Client: The target is glycerol dehydratase from Clostridia: MQWQQASCLVGEYAVGRYKIKPTILIYYDDNNMVQIPLKKLKEGLEEEGVPWEEKEAHGNAESIAKEAAQDSQLQIGIGIISDGTCLLQHSRMPMGNPIMKVMSGADTMENYRVLGTNAARLAKNMPLKWF

The starting nanobody is: EVQLVESGGGVVQPGRSLRLSCAASGFTFSSAVMHWVRQAPGKGLEWIGNIWGRGGTDYNPSLKSLVTISRDDSTNTLYLQMNSLRAEDTAIYYCARAGRPNITFILPQYFDSWGKGTLVTVSS

The predicted pose of the binder on its target:
């Protein structure tokens, strides 16, 4: 009898349509210009095991990070802009008060990874990493 | 040994301006992200803002119109300019160093070095 499998598929469709699995949101201003920081911060997120979704958005780093945090069911957003600036934001923090900020420089690749790690740790109420 | 020494505090009348200094030594000042933080009597720490090694600044939105942070890498000195001072600006003002260049947090537990503070009293 295949009704359990059909019920499972309908349940998955219904769960999928109501998919409420909370994710951290990553917003960026230019997909082509942010690929390196995006790859690195995803490595940090993956290491900590918290899911994310990404979307192109318009605005400066502060505004898109805040918007991502407000849109996130985890209340955590990451903003990346084309000059390499990356912000970790929480929906309860004012736009000018990101939890963490990274700017491009000599050590930037590891700093992006740390930001991704810390986004996940913030979602899990864990201490943030320095390095 | 990292040292941060604030100066320039004192008693000042409301509406006046004041510039605080932070003398830094024991590290590469020019690459460091430096912060100003204050603590009013009976209150918690309040983040004022920071300045990056390249001179870009971030400010607490509630204070942004009243303060300016600057640095002089030739003298290893951090500055806080405060304008239109009010009684609620009475506080001990601290400078602090972020633990790494090109990355910072606004949470005070992630600053790795702090000065002893300088008291600013705004009194009419």
């Amino acid at each position: 009898m295949q009704w359990q499998q059909a019920s499972c598929l309908v349940g998955e469709y219904a769960v999928g349509r109501y998919k409420i699995k909370p994710t951290i949101l990553i917003y960026y201003d230019d997909n082509n210009m942010v690929q390196i920081p995006l790859k690195k911060l995803k490595e940090g997120l993956e290491e900590e095991g918290v899911p994310w979704e990404e979307k192109e958005a318009h605005g400066n780093a502060e505004s898109i990070a805040k918007e991502a945090a407000q849109d996130s069911q985890l209340q955590i957003g990451i903003g990346i802009i084309s000059d390499g600036t990356c912000l970790l934001q929480h929906s309860r923090m004012p736009m000018g008060n990101p939890i963490m900020k990274v700017m491009s420089g000599a050590d930037t690749m590891e700093n992006y990874r740390v930001l991704g790690t810390n986004a996940a740790r913030l979602a899990k109420n864990m201490p943030l990493k320095w390095f | 040994e990292v040292q941060l020494v604030e100066s320039g505090g004192g008693v000042v009348q409301p509406g006046r301006s004041l510039r605080l200094s932070c003398a830094a030594s024991g590290f590469t000042f020019s690459s460091a992200v430096m912060h100003w933080v204050r603590q009013a009597p009976g209150k918690g720490l309040e983040w004022i803002g920071n300045i990056w090694g390249r001179g870009g600044t971030d400010y607490n939105p509630s204070l942004k119109s009243l303060v300016t942070i600057s640095r002089d890498d030739s003298t290893n000195t951090l500055y806080l300019q405060m304008n239109s001072l009010r009684a609620e600006d009475t506080a001990i003002y601290y400078c602090a160093r972020a633990g790494r260049p090109n990355i910072t947090f606004i949470l005070p537990q992630y600053f790795d070095s702090w000065g002893k503070g300088t008291l600013v009293t705004v009194s009419s």

Consultant: Every structure and binding outcome here is a computed prediction, and none comes from an experiment.

Client: Numbering sequentially along each chain, does W52K/I103Q/T104E give the target a stronger partner than the start, our reference?

Consultant: No, a weaker one is predicted. In the reference, binder Trp52 rests on target Lys101 and Met103, binder Ile103 meets target Met100, Val102 and Asn111, and binder Thr104 pairs backbones with target Lys101. The variant cannot be placed reliably. Losing hydrophobic packing may matter, but no single swap can be blamed.

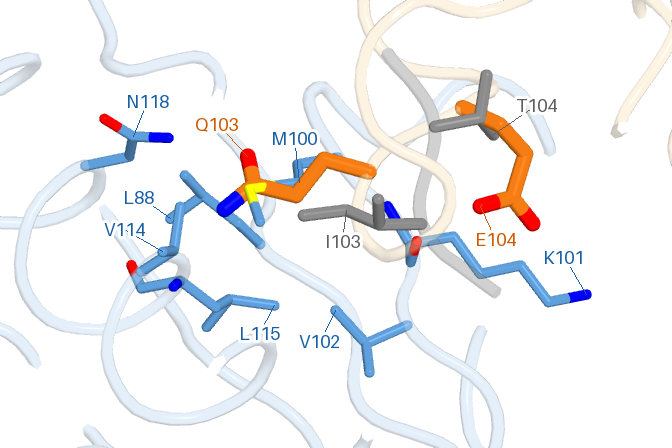
T104E and I103Q overlaid on the reference pose near target Met100, Lys101 and Val102, with old side chains gray, new ones orange and target residues blue. In every panel, a dashed line is a polar contact in that particular model; the text counts only contacts that most of the models share.

Client: Does T104V render the binder less effective?

Consultant: Yes, less effective in the model. Binder Thr104 hydrogen-bonds to target Lys101 backbone to backbone, while the valine variant has no dependable pose. Valine could make that same bond, so the contacts don't explain the loss.

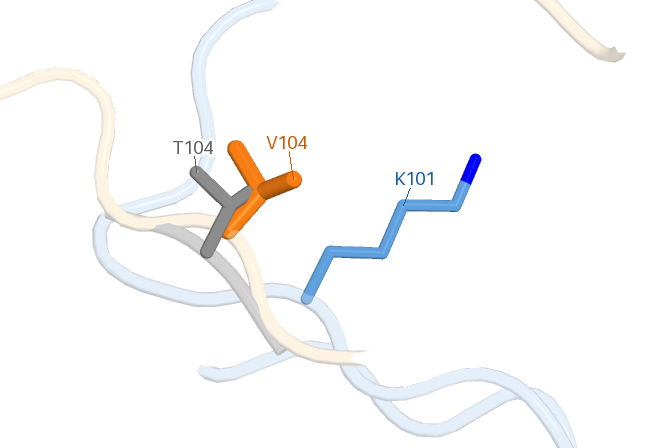
T104V beside target Lys101.

Client: Rate P101L/F105L/Q109W as positive, negative or null for affinity.

Consultant: Negative, by prediction. Binder Phe105 lies against target Met100, while binder Pro101 and Gln109 only graze target Asn111 and Trp130, respectively. The variant's placement is uncertain. Removing proline might loosen the CDR3 loop, but the swaps' effects can't be separated.

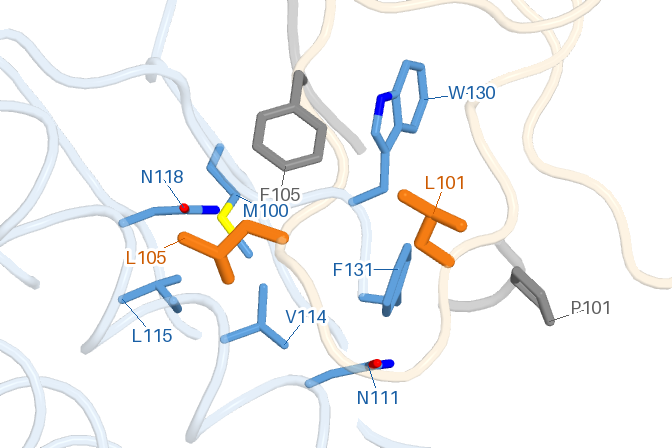
F105L and P101L overlaid on the reference pose near target Met100, Asn111 and Trp130.

Client: Would D58Y/R100F/F105M make a stronger partner?

Consultant: No, a weaker one is expected. Binder Asp58 forms a salt bridge with target Lys101, despite the like charge of target Glu62 nearby. Binder Arg100 hydrogen-bonds to the target's Asn111 and Trp130 backbone and leans on its Phe131. This step removes both charges, along with the binder's Phe105 ring on target Met100, and no clear pose emerges. Any of these losses could contribute.

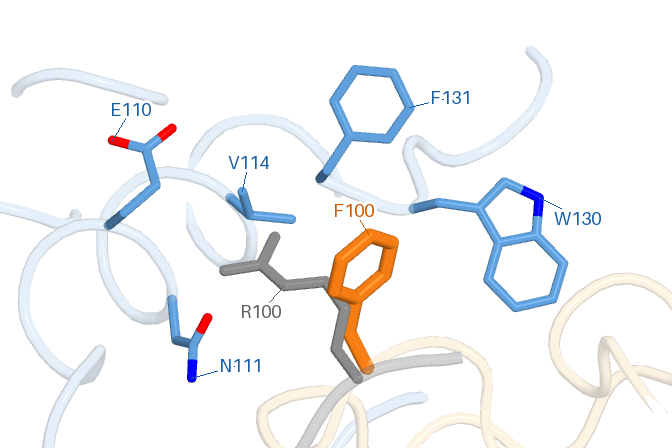
R100F overlaid on the reference pose near target Asn111, Trp130 and Phe131.

Client: Does I103H make binding less effective?

Consultant: Yes, as computed. Binder Ile103 sits against target Met100, Val102 and Asn111, and with histidine the model finds no trustworthy arrangement. A polar ring probably fits this largely hydrophobic patch poorly.

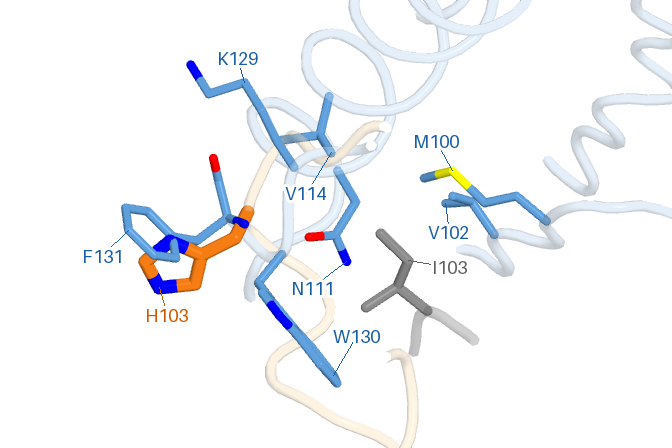
I103H overlaid on the reference pose near target Met100, Val102 and Asn111.

Client: How would you rate I103V for affinity?

Consultant: Strongly positive in the prediction, so it becomes the reference. Binder Val103 keeps target Met100, Val102 and Asn111 and adds target Phe131, which binder Phe105 now reaches too. Valine is hydrophobic and beta-branched like isoleucine but one carbon smaller, which may let the loop settle closer.

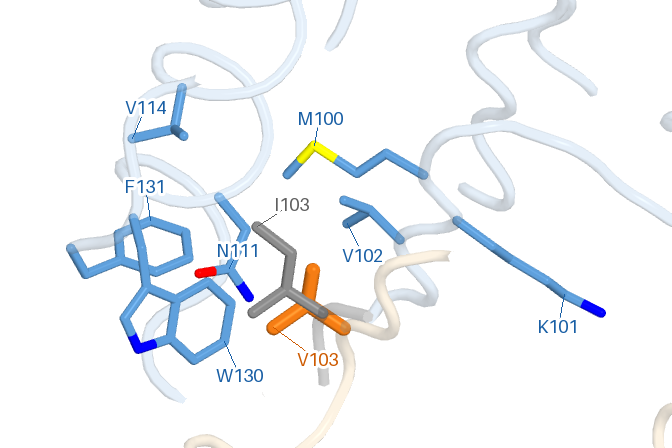
I103V among target Met100, Val102, Asn111 and Phe131.

Client: Could you check whether W52M gives a stronger partner than that reference?

Consultant: No, the predicted partner is far weaker. Binder Trp52, in CDR2, covers target Lys101 and Met103, whereas the methionine variant cannot be positioned with confidence. A flexible chain probably cannot replace the broad ring against those long side chains.

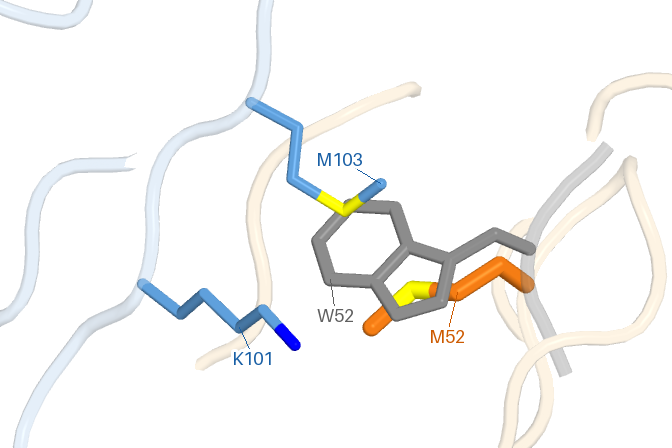
W52M beside target Lys101 and Met103.

Client: Does F105I leave the binder less effective?

Consultant: No, it is modelled as far more effective, and joins I103V in the reference. Binder Phe105 touches target Met100, Trp130 and Phe131, while isoleucine keeps Met100 and Trp130. The gain comes despite a lost contact, so perhaps a compact, branched side chain fits here more comfortably than a ring.

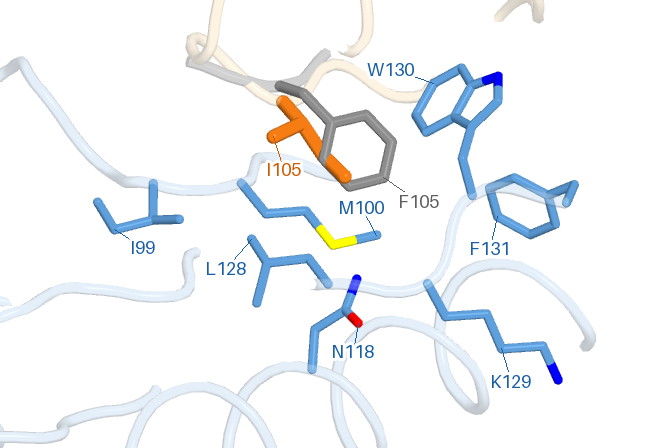
F105I near target Met100, Trp130 and Phe131.

Client: Is W52F/V103F/T104W positive, negative or null?

Consultant: Strongly negative for predicted affinity, with no reliable pose. This step shrinks the binder's ring on target Lys101 and Met103, enlarges binder Val103 amid target Met100, Val102 and Phe131, and adds bulk where binder Thr104 pairs with the target backbone. Crowding is plausible, though no swap is isolated.

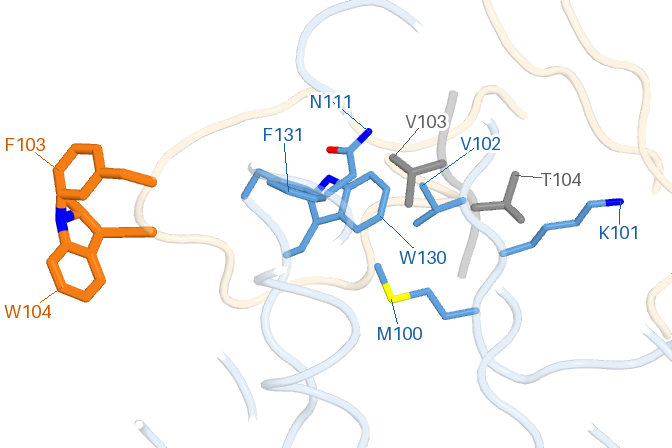
V103F and T104W overlaid on the reference pose near target Met100, Lys101 and Val102.

Client: Does the target get a stronger partner from R100D/N102G/I106P?

Consultant: No, a far weaker one, as modelled. Binder Asp100 retains target Phe131 but loses arginine's contacts with target Asn111 and Trp130. Binder Gly102 preserves the backbone bond to target Met103. Binder Ile106 lies along target Asn97, Pro98 and Ile99, pairing backbones with the last, whereas proline, which lacks a backbone NH, meets target Trp3 instead. Binder Val103 also loses target Val102, while binder Pro61 gains target Pro94. Together the swaps seem to disturb how the loop sits.

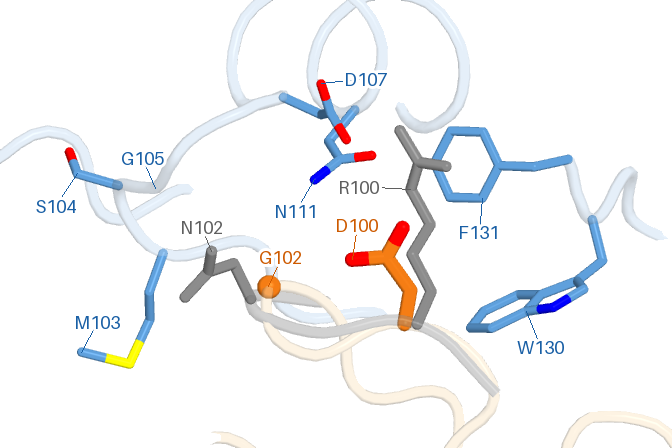
N102G and R100D near target Met103, Asn111, Trp130 and Phe131.

Client: Does A98D render the binder less effective?

Consultant: Yes, far less by prediction. Binder Ala98 has no lasting target contact, and aspartate only brushes target Trp130. The charge might unsettle the base of CDR3, but the contacts don't account for so large a drop.

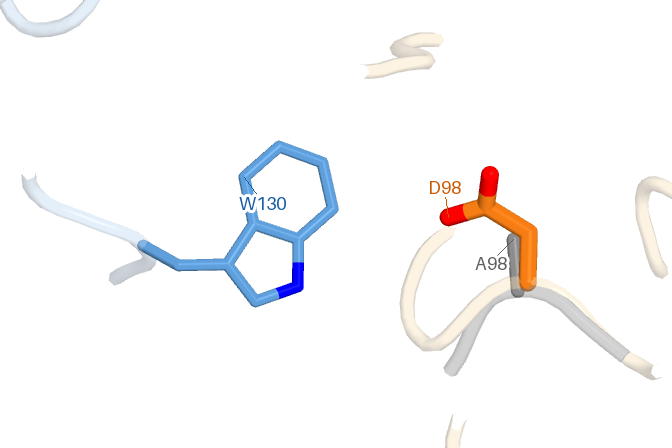
A98D near target Trp130, with the reference binder overlaid on the new pose.

Client: Rate N102H for affinity.

Consultant: Negative, the model suggests. Binder His102 keeps asparagine's backbone bond to target Met103 and adds packing against target Gly105 and Thr108. The added contacts bring no benefit, and they leave the decline unexplained.

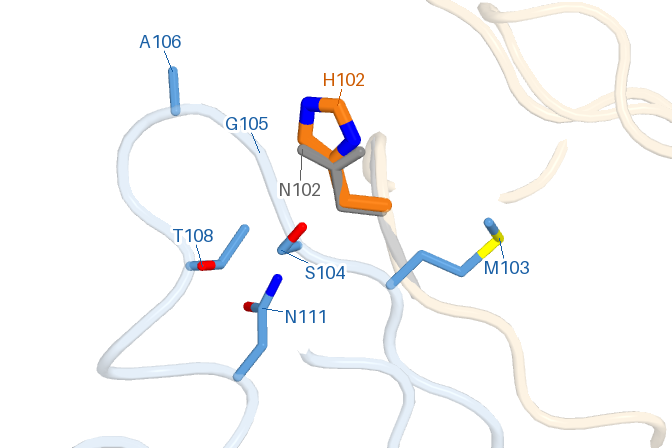
N102H near target Met103, Gly105 and Thr108, with the reference binder overlaid on the new pose.

Client: Is G56D/A98D/I106P a stronger partner than the reference?

Consultant: Yes, it is predicted to be stronger, and all three swaps carry forward. Binder Asp56 reaches target Met103, where glycine had no stable contact, and binder Asp98 skims target Trp130. Binder Pro106 gives up isoleucine's packing and backbone bond, only grazing target Pro98 and Ile99. Elsewhere, binder Asn102 gains a hydrogen bond to the target's Ala106 backbone, while binder Arg100 and Tyr110 lose theirs to the target's Asn111 and Leu128 backbone, respectively.

A98D fares badly alone, and I106P appears in a losing step, so it is tempting to credit G56D. But that swap is not isolated, and the three may depend on each other.

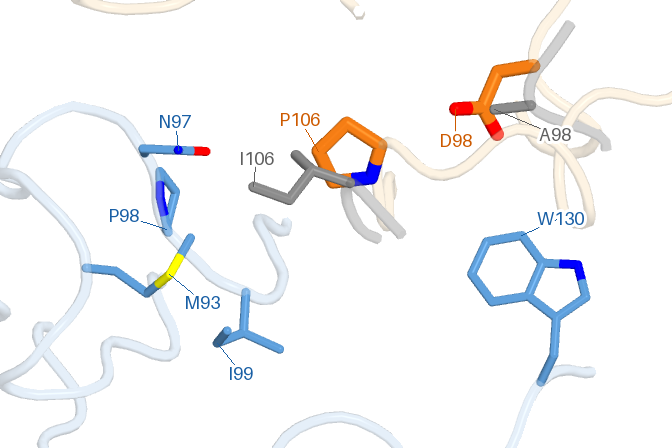
I106P and A98D near target Pro98, Ile99 and Trp130.

Client: Is the binder less effective with I105T?

Consultant: Yes, much less in the computation. Binder Ile105 nestles against target Met100, Leu128 and Trp130. Threonine makes only glancing contact with target Pro127, the pose shifts, and binder Arg100 comes off target Trp130. Threonine is also beta-branched, so its smaller size and polar hydroxyl are the likely problems.

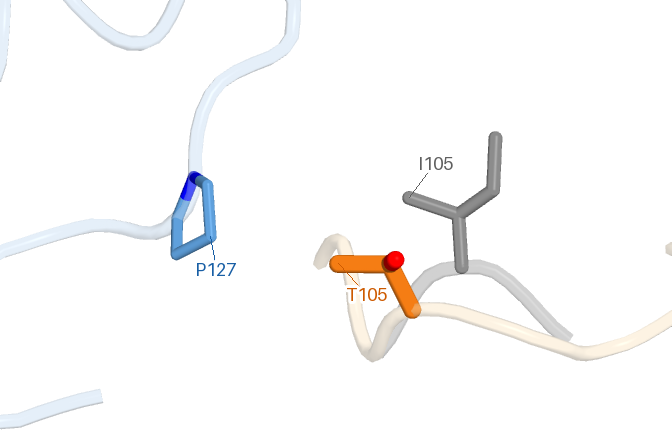
I105T near target Pro127, with the reference binder overlaid on the new pose.

Client: Positive, negative or null for R100I?

Consultant: Strongly negative for expected affinity. Binder Arg100 spans target Trp130 and Phe131, while isoleucine keeps only Phe131. Binder Asn102 also loses its bond to the target's Ala106 backbone. Arginine's reach and positive charge probably suit these aromatic rings.

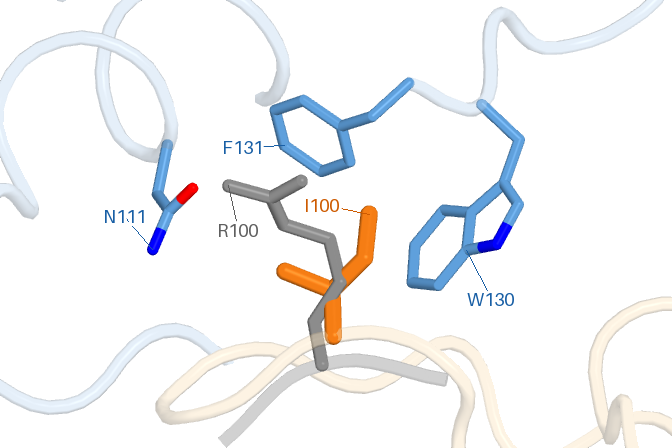
R100I near target Asn111, Trp130 and Phe131.

Client: Which design is best overall?

Consultant: The one carrying G56D/A98D/I103V/F105I/I106P, which has a confidently modelled interface and is predicted to bind far better than the start: EVQLVESGGGVVQPGRSLRLSCAASGFTFSSAVMHWVRQAPGKGLEWIGNIWGRGDTDYNPSLKSLVTISRDDSTNTLYLQMNSLRAEDTAIYYCARDGRPNVTIPLPQYFDSWGKGTLVTVSS

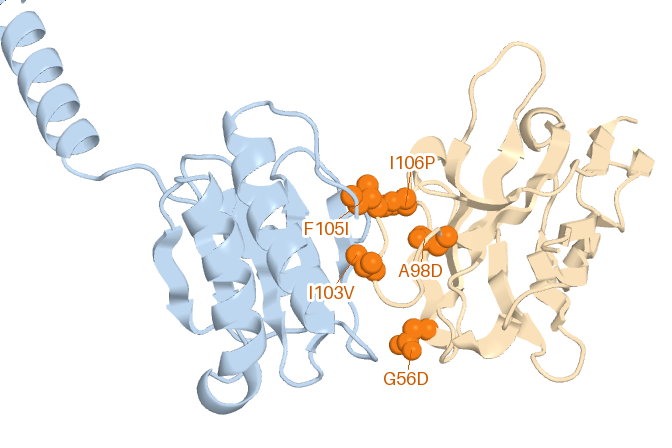
The final complex, with the target pale blue, the binder pale orange and side chains that differ from the start as orange spheres.

Client: What does this target want from a binder?

Consultant: The predictions favor a CDR3 that pairs backbones with the target, binder Asn102 with target Met103 and binder Thr104 with target Lys101. Compact hydrophobic side chains fill in alongside: binder Val103 against target Met100, Val102, Trp130 and Phe131, and binder Ile105 against target Met100, Leu128 and Trp130. The long binder Arg100 covers both target aromatics, with binder Tyr110 also on target Trp130.

In CDR2, they favor the broad ring of binder Trp52 over target Lys101 and Met103, and the best design keeps binder Asp58's salt bridge to that lysine. Binder Asp56, Asp98 and Pro106 are supported only as a set.

On the binder, they argue against histidine at 103, a small polar residue or a return to phenylalanine at 105, methionine at 52 and isoleucine at 100. They also disfavor N102H, T104V and A98D on its own, for reasons the contacts leave open.